Student: Which surface of the target does this nanobody cover?

Tutor: The target is an ABM domain-containing protein from the Terrabacteria group, and the site is mostly proline-rich loops beside short stretches of strand. All structures and outcomes here come from computation, not from laboratory measurement.

Student: The target sequence is: MATFIGAFPVLPGKEDQARKFAQETMGRSEEFSASQKRGGVTKEEWSLQQSPMGSLVLVHFEAADVERAFATLAQSSEAFDVWFRGRVQEVSGVDLGAEPEGPPPEIILDWRA

The starting nanobody, numbered sequentially along its chain, is: QVQLQESGGGLVMTGGSLRLSCAVSGRTSNINGPAWFRQAPGKEREFVSGMIVWFGVKYSADSVKDRFTISRDKTKNTVYLQMNSLKPEDTAVYYCAANFFPFGVITFDPEFFDYWGQGTQVTVSS

Modelled complex:
Amino acid sequence: MATFIGAFPVLPGKEDQARKFAQETMGRSEEFSASQKRGGVTKEEWSLQQSPMGSLVLVHFEAADVERAFATLAQSSEAFDVWFRGRVQEVSGVDLGAEPEGPPPEIILDWRA
Amino acid sequence: QVQLQESGGGLVMTGGSLRLSCAVSGRTSNINGPAWFRQAPGKEREFVSGMIVWFGVKYSADSVKDRFTISRDKTKNTVYLQMNSLKPEDTAVYYCAANFFPFGVITFDPEFFDYWGQGTQVTVSS
């Protein structure tokens, strides 16, 4: 099992849309579970961090292979996955179908009981 | 230090196009959030368009979002603003700006930008 922890931007004024996107995703629970299974994802959580300088969604997920999880979502033509990438782009401006240019997050401490 | 120098302003007719350039020099490896602002006489400086380099995210003010596009040429350390379908209300001094950090933050507030160019005049005539 591998872990991803990363931050995604929130476009100004889209904080409530980020909350609604999370609620819509959980409301489509069977489709979301199928999407997570396709990517090998076994746990995911989002947290909204606001500040005077802007907002971020902090994403934590666990998967068999983090790169495969992203690649599967990026390349999928499943209706839910297309909708999901579109909502990410609406809230954050990020196109999950494209290759990011920045360095990936690095896990620097990983402890479990 | 980072230095920003705009060019490409001028006089253009309503409906025309113009491309602004912003040459970035100095410690450019730390710039993550380039943006364009503008200021018309007697008005406050307002956000036009910006980007987050690491994610390839681009965002624009509603008044220009279908007409103006920010872009960057990594090899030339240059930021551009492509301005199409220009209107008289676009007349202003245009400023290139950049923030040094934070990672992933998007803001319209000029107070959160650390570096500014001298500005270039764009005049759109009827």

What does Phe55Trp in CDR2 do?

Tutor: Computed binding goes up, and this becomes the working design. The starting nanobody cannot be placed reliably, whereas Trp55 rests against the target's Phe8, Pro9, Val94 and Pro100. The larger ring probably covers this hydrophobic patch more fully.

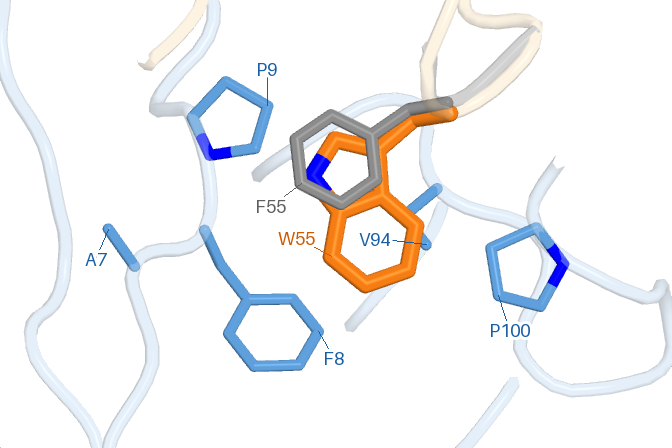
Phe55Trp near target Phe8, Pro9, Val94 and Pro100, with the old side chain gray, the new one orange and the target blue. Here and below, any dashes link polar atoms that lie close in one sampled model; only those that persist from model to model count as bonds in the text.

Student: What about Tyr59Ile + Ile106Phe?

Tutor: This mutant is predicted to bind worse. In the working design, Tyr59 in CDR2 lies against target Leu11 and Pro12, and Ile106 in CDR3 also meets Pro12. The mutant has no dependable binding position, and either substitution could be responsible.

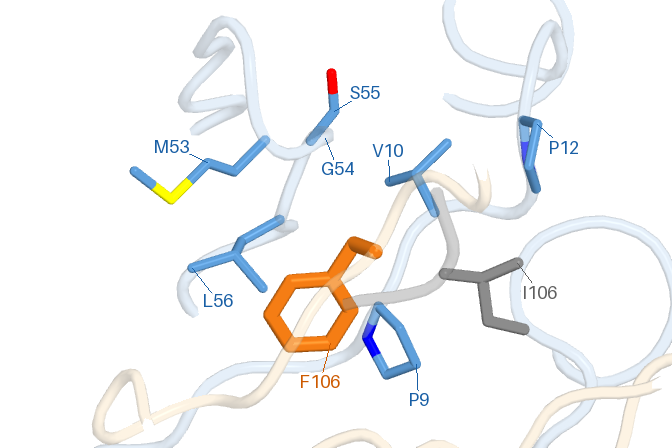
Ile106Phe near target Pro9, Pro12 and Met53.

Student: And Tyr59Trp alone?

Tutor: Computed binding goes down. Tyrosine's packing against target Leu11 and Pro12 gives way to an uncertain placement, so being aromatic is apparently not enough here.

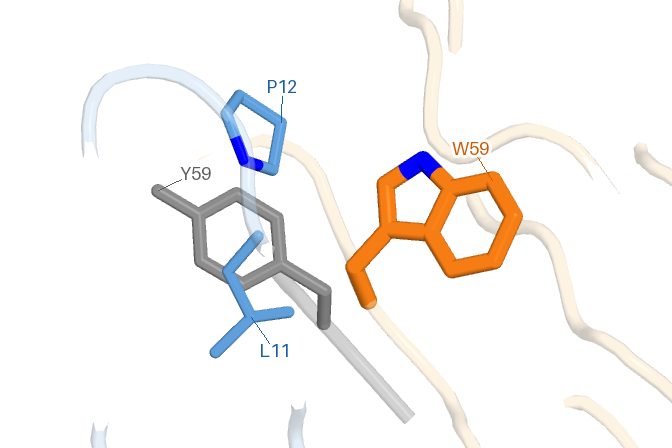
Tyr59Trp beside target Leu11 and Pro12.

Student: How does Tyr59Arg fare?

Tutor: It is predicted to bind more weakly, again without a reliable docking. Tyr59 stays, perhaps because its ring fits target Leu11 and Pro12 better than a branched, bulkier or charged side chain.

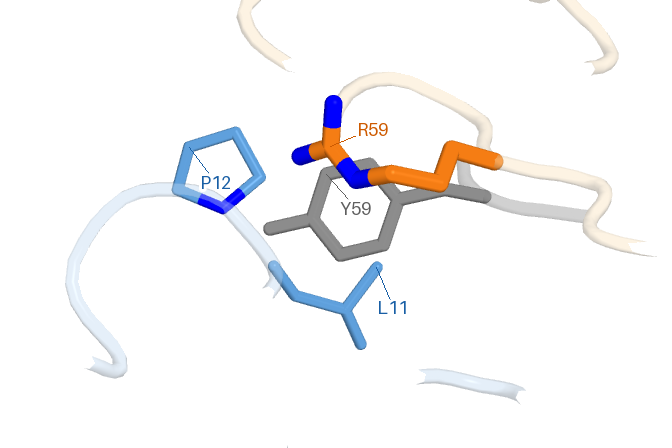
Tyr59Arg beside target Leu11 and Pro12.

Student: What happens with Trp54Leu + Phe101Val?

Tutor: The modelled interface deteriorates. Binder Trp54 makes a backbone hydrogen bond with target Glu101 and leans on Gly102 and Pro103, while binder Phe101 touches target Met53. Shrinking both leaves the placement unclear, possibly through lost packing surface.

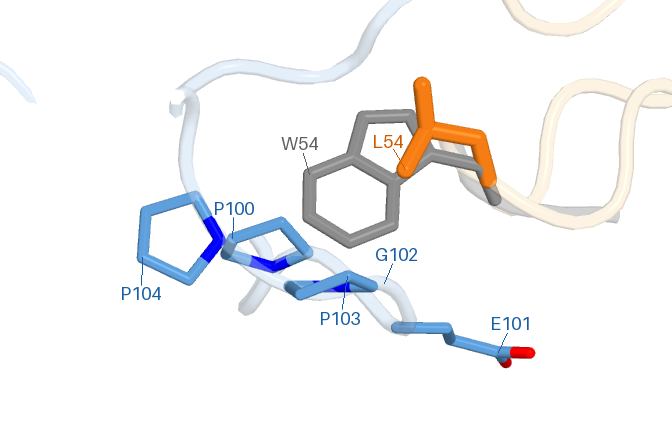
Trp54Leu along target Pro100 to Pro104.

Student: And Trp54Tyr?

Tutor: Computed binding goes up sharply, and Tyr54 joins Trp55 in the working design. It keeps the backbone bond with target Glu101, lies along Pro100, Glu101 and Gly102, and adds a hydrogen bond to the backbone of Pro103. A ring tipped with a hydroxyl seems to suit this loop's accessible backbone.

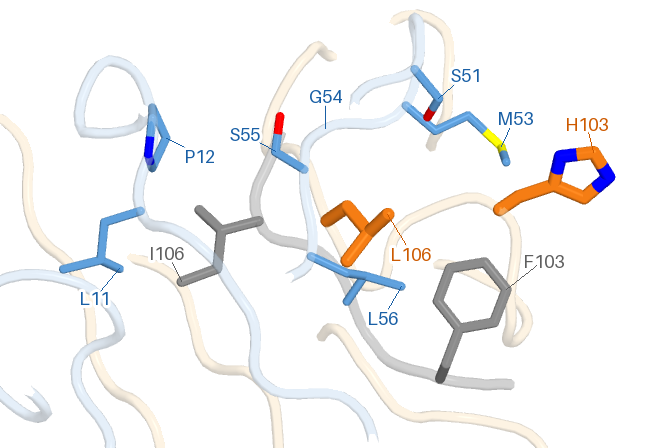
Trp54Tyr is a separate mutant from the one drawn here, Phe103His + Ile106Leu, near target Pro12, Met53 and Leu56.

Student: How does Phe103His + Ile106Leu fare, made just before Trp54Tyr on the design carrying only Phe55Trp?

Tutor: It is predicted to bind worse than that design. Binder Phe103 and Ile106 rest on target Leu56 and Pro12 respectively, and the mutant cannot be placed with confidence. Polar histidine may suit Leu56 poorly, though the pair cannot be separated. Trp54Tyr therefore builds on Phe55Trp alone.

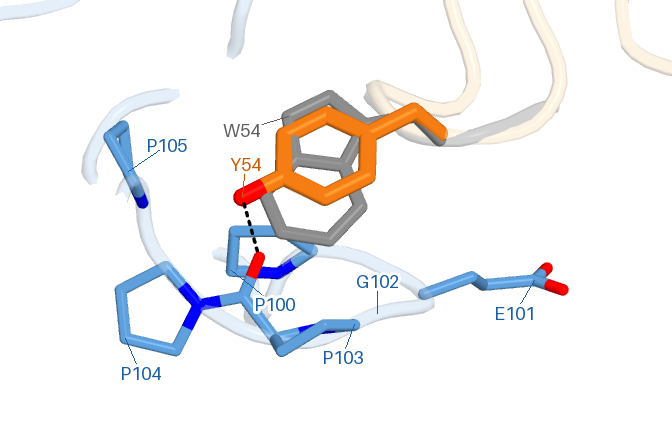
Trp54Tyr along target Pro100 to Pro105.

Student: What does Gly104Leu + Ile106Met do to the working design?

Tutor: The modelled interface improves, and both are kept. Binder Gly104 only grazes target Pro9 and Leu56, whereas Leu104 reaches Ala7. Met106 settles against target Pro12, which Ile106 merely brushes, and binder Thr107 gains a hydrogen bond to the target's Met53 backbone. Together they appear to seat CDR3 more snugly.

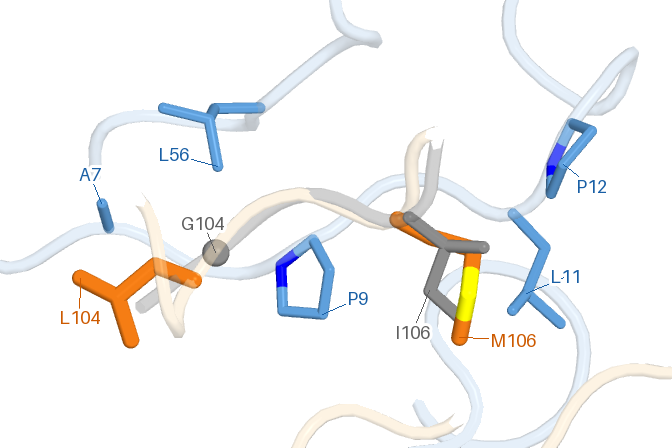
Gly104Leu + Ile106Met near target Ala7, Pro9, Pro12 and Leu56.

Student: What about Val53Arg + Phe108Ile?

Tutor: Computed binding goes down. Binder Arg53, like valine, hardly reaches target Glu101, and Ile108 keeps the contact with target Pro12. However, binder Tyr54 shifts from target Pro100 and Glu101 toward Ala7, Phe8 and Pro9, which may explain the loss.

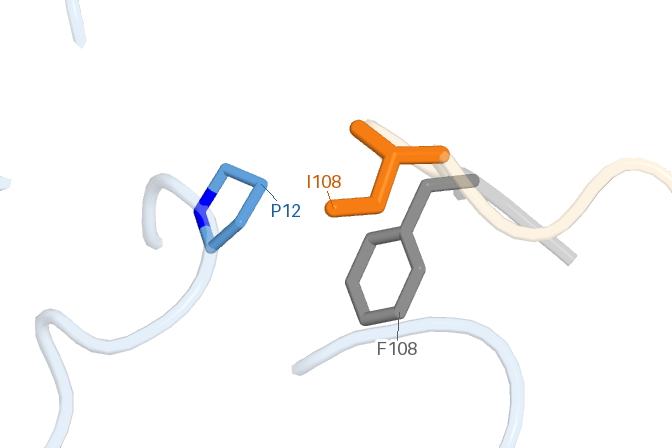
Phe108Ile beside target Pro12.

Student: And Val53Phe?

Tutor: It is predicted to bind more weakly. The ring still only skims target Glu101. Elsewhere, binder Met106 spreads onto target Pro9, Val10 and Leu11, while Thr107 lets go of target Met53. The cost may be indirect, since the local contact does not explain it.

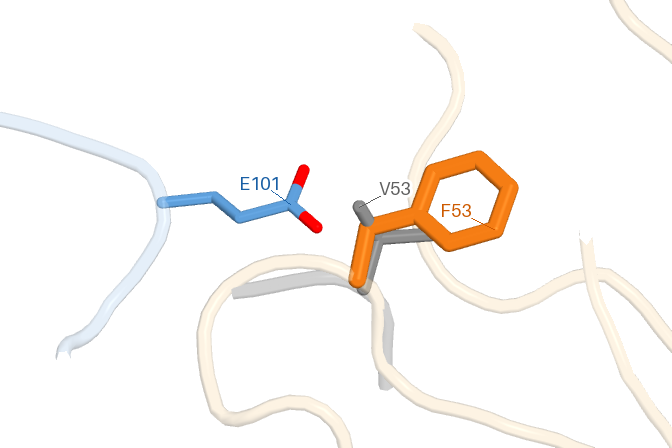
Val53Phe beside target Glu101.

Student: How does Phe100Ser + Val105Ile compare?

Tutor: The modelled interface deteriorates. Binder position 100 has no lasting target contact either way, and Ile105 covers target Met53, Gly54 and Leu56 as valine does. Yet binder Tyr59 loses target Leu11 and Pro12, and Phe101 loses Met53, even as Met106 gains Pro9 and Leu11. Phe100 might support the shape of CDR3.

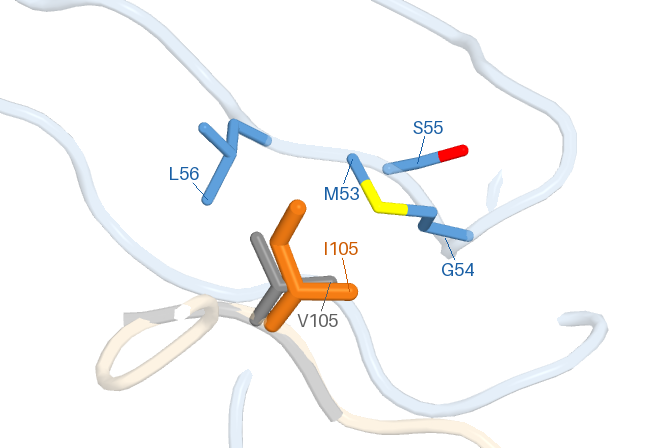
Val105Ile near target Met53, Gly54 and Leu56.

Student: What comes of Tyr54Phe + Phe108Lys?

Tutor: This mutant is predicted to bind worse. Phe54 retains tyrosine's packing and backbone bond but, lacking the hydroxyl, loses the bond to target Pro103. Lys108 still meets target Pro12, while binder Tyr59 loses Leu11 and Pro12. The missing hydroxyl is a plausible cause, though lysine could contribute.

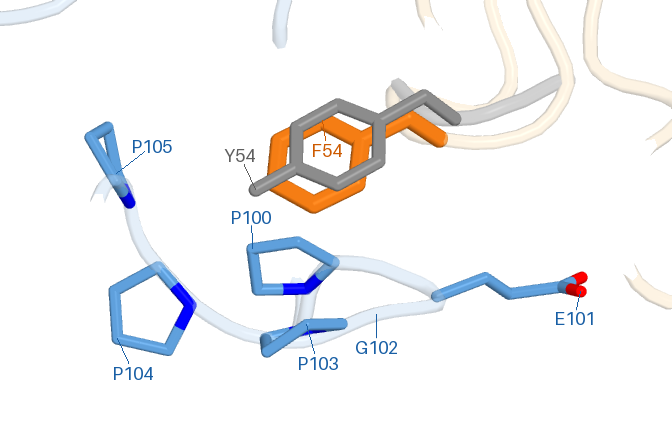
Tyr54Phe along target Pro100 to Pro105.

Student: And Val105Ile + Asp109Asn?

Tutor: Computed binding is essentially unchanged, so neither is adopted. Ile105 keeps valine's contacts with target Met53, Gly54 and Leu56, and binder position 109 has no persistent contact before or after. Isoleucine seems tolerated, which points to Phe100Ser as the likelier cause of the earlier drop.

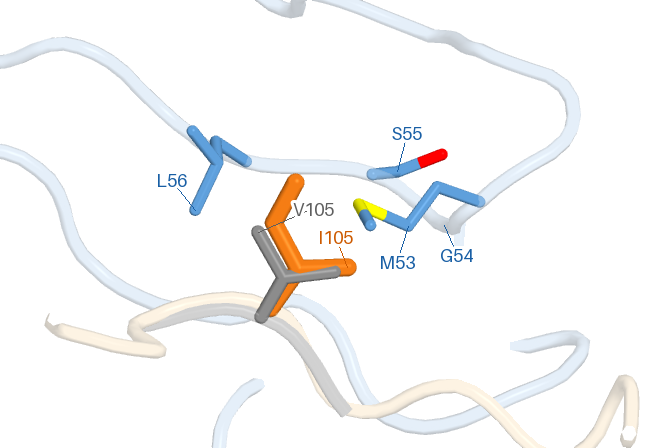
Val105Ile beside target Met53 to Leu56.

Student: What does Thr107Ser do?

Tutor: It is predicted to bind about as well, and threonine stays. Serine only brushes target Met53, losing both the packing and the hydrogen bond to its backbone, so those contacts apparently add little.

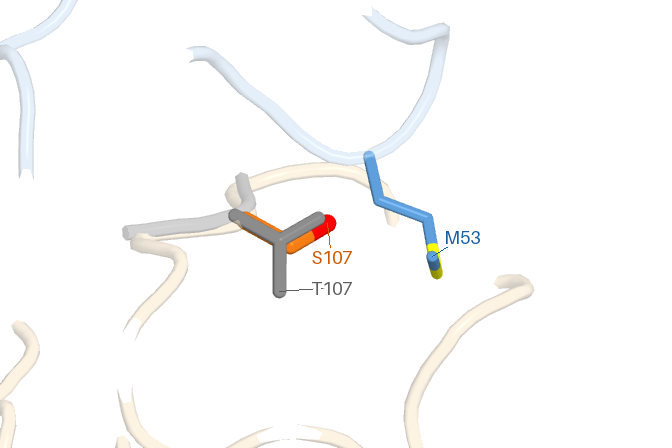
Thr107Ser beside target Met53.

Student: What about Tyr54Val?

Tutor: Computed binding goes down steeply. Valine keeps none of tyrosine's hold on target Pro100 to Pro103. Binder Trp55 slides from target Pro100 toward Ala7 and Leu56, Ile52 loses target Pro9, and framework Arg72 loses its salt bridge with target Glu101. Tyr54 seems to position its neighbors too.

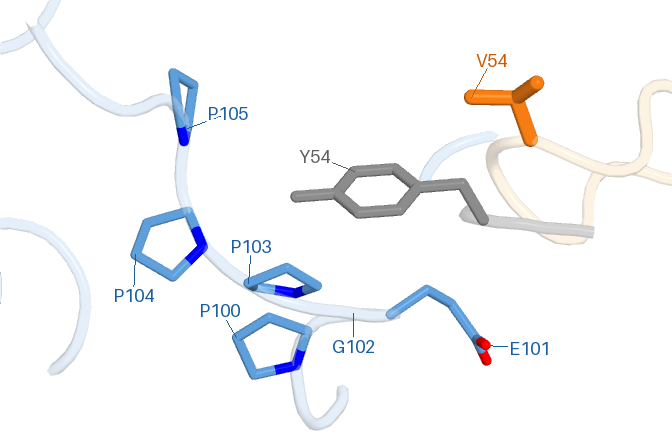
Tyr54Val along target Pro100 to Pro105.

Student: And Val105Thr + Phe108Leu?

Tutor: This mutant is predicted to bind more tightly and becomes the working design. Threonine, similar in shape to valine, still rests on target Gly54 and Leu56 but now hydrogen-bonds to the Met53 backbone. Leu108 keeps target Pro12, while binder Phe101 loses Met53. The new bond may help, but neither substitution appears alone.

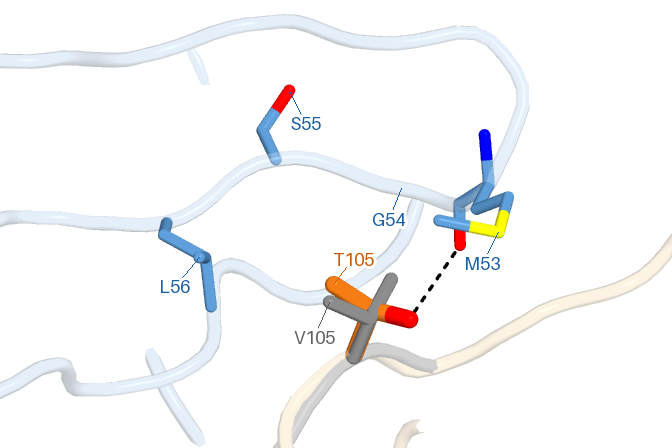
Val105Thr near target Met53, Gly54 and Leu56.

Student: Which design is best overall?

Tutor: The one carrying Trp54Tyr + Phe55Trp + Gly104Leu + Val105Thr + Ile106Met + Phe108Leu. It is predicted to bind far better than the start, with a confidently modelled interface.

Its sequence is: QVQLQESGGGLVMTGGSLRLSCAVSGRTSNINGPAWFRQAPGKEREFVSGMIVYWGVKYSADSVKDRFTISRDKTKNTVYLQMNSLKPEDTAVYYCAANFFPFLTMTLDPEFFDYWGQGTQVTVSS

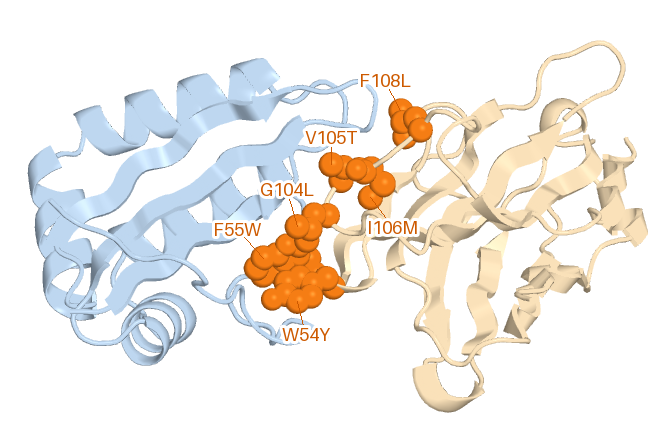
The final complex, with the target pale blue, the binder pale orange and the substituted side chains as orange spheres.

Student: So what does this target want from a binder?

Tutor: The predictions favor hydrophobic packing combined with hydrogen bonds to loop backbone. In CDR2, that means Tyr54 along target Pro100 to Pro103, a broad Trp55 ring on the patch around Phe8 and Val94, and Tyr59 against Leu11 and Pro12. Framework Arg72 pairs with target Glu101.

In CDR3, they favor flexible, nonpolar Leu104, Met106 and Leu108, the latter two on target Pro12, and a small hydroxyl-bearing Thr105 at the target's Met53 backbone, though these gains come only in pairs. Binder position 107 tolerates serine. The predictions argue against replacing Tyr59, putting bulky residues at binder position 53 and, above all, trading Tyr54 for a small aliphatic side chain.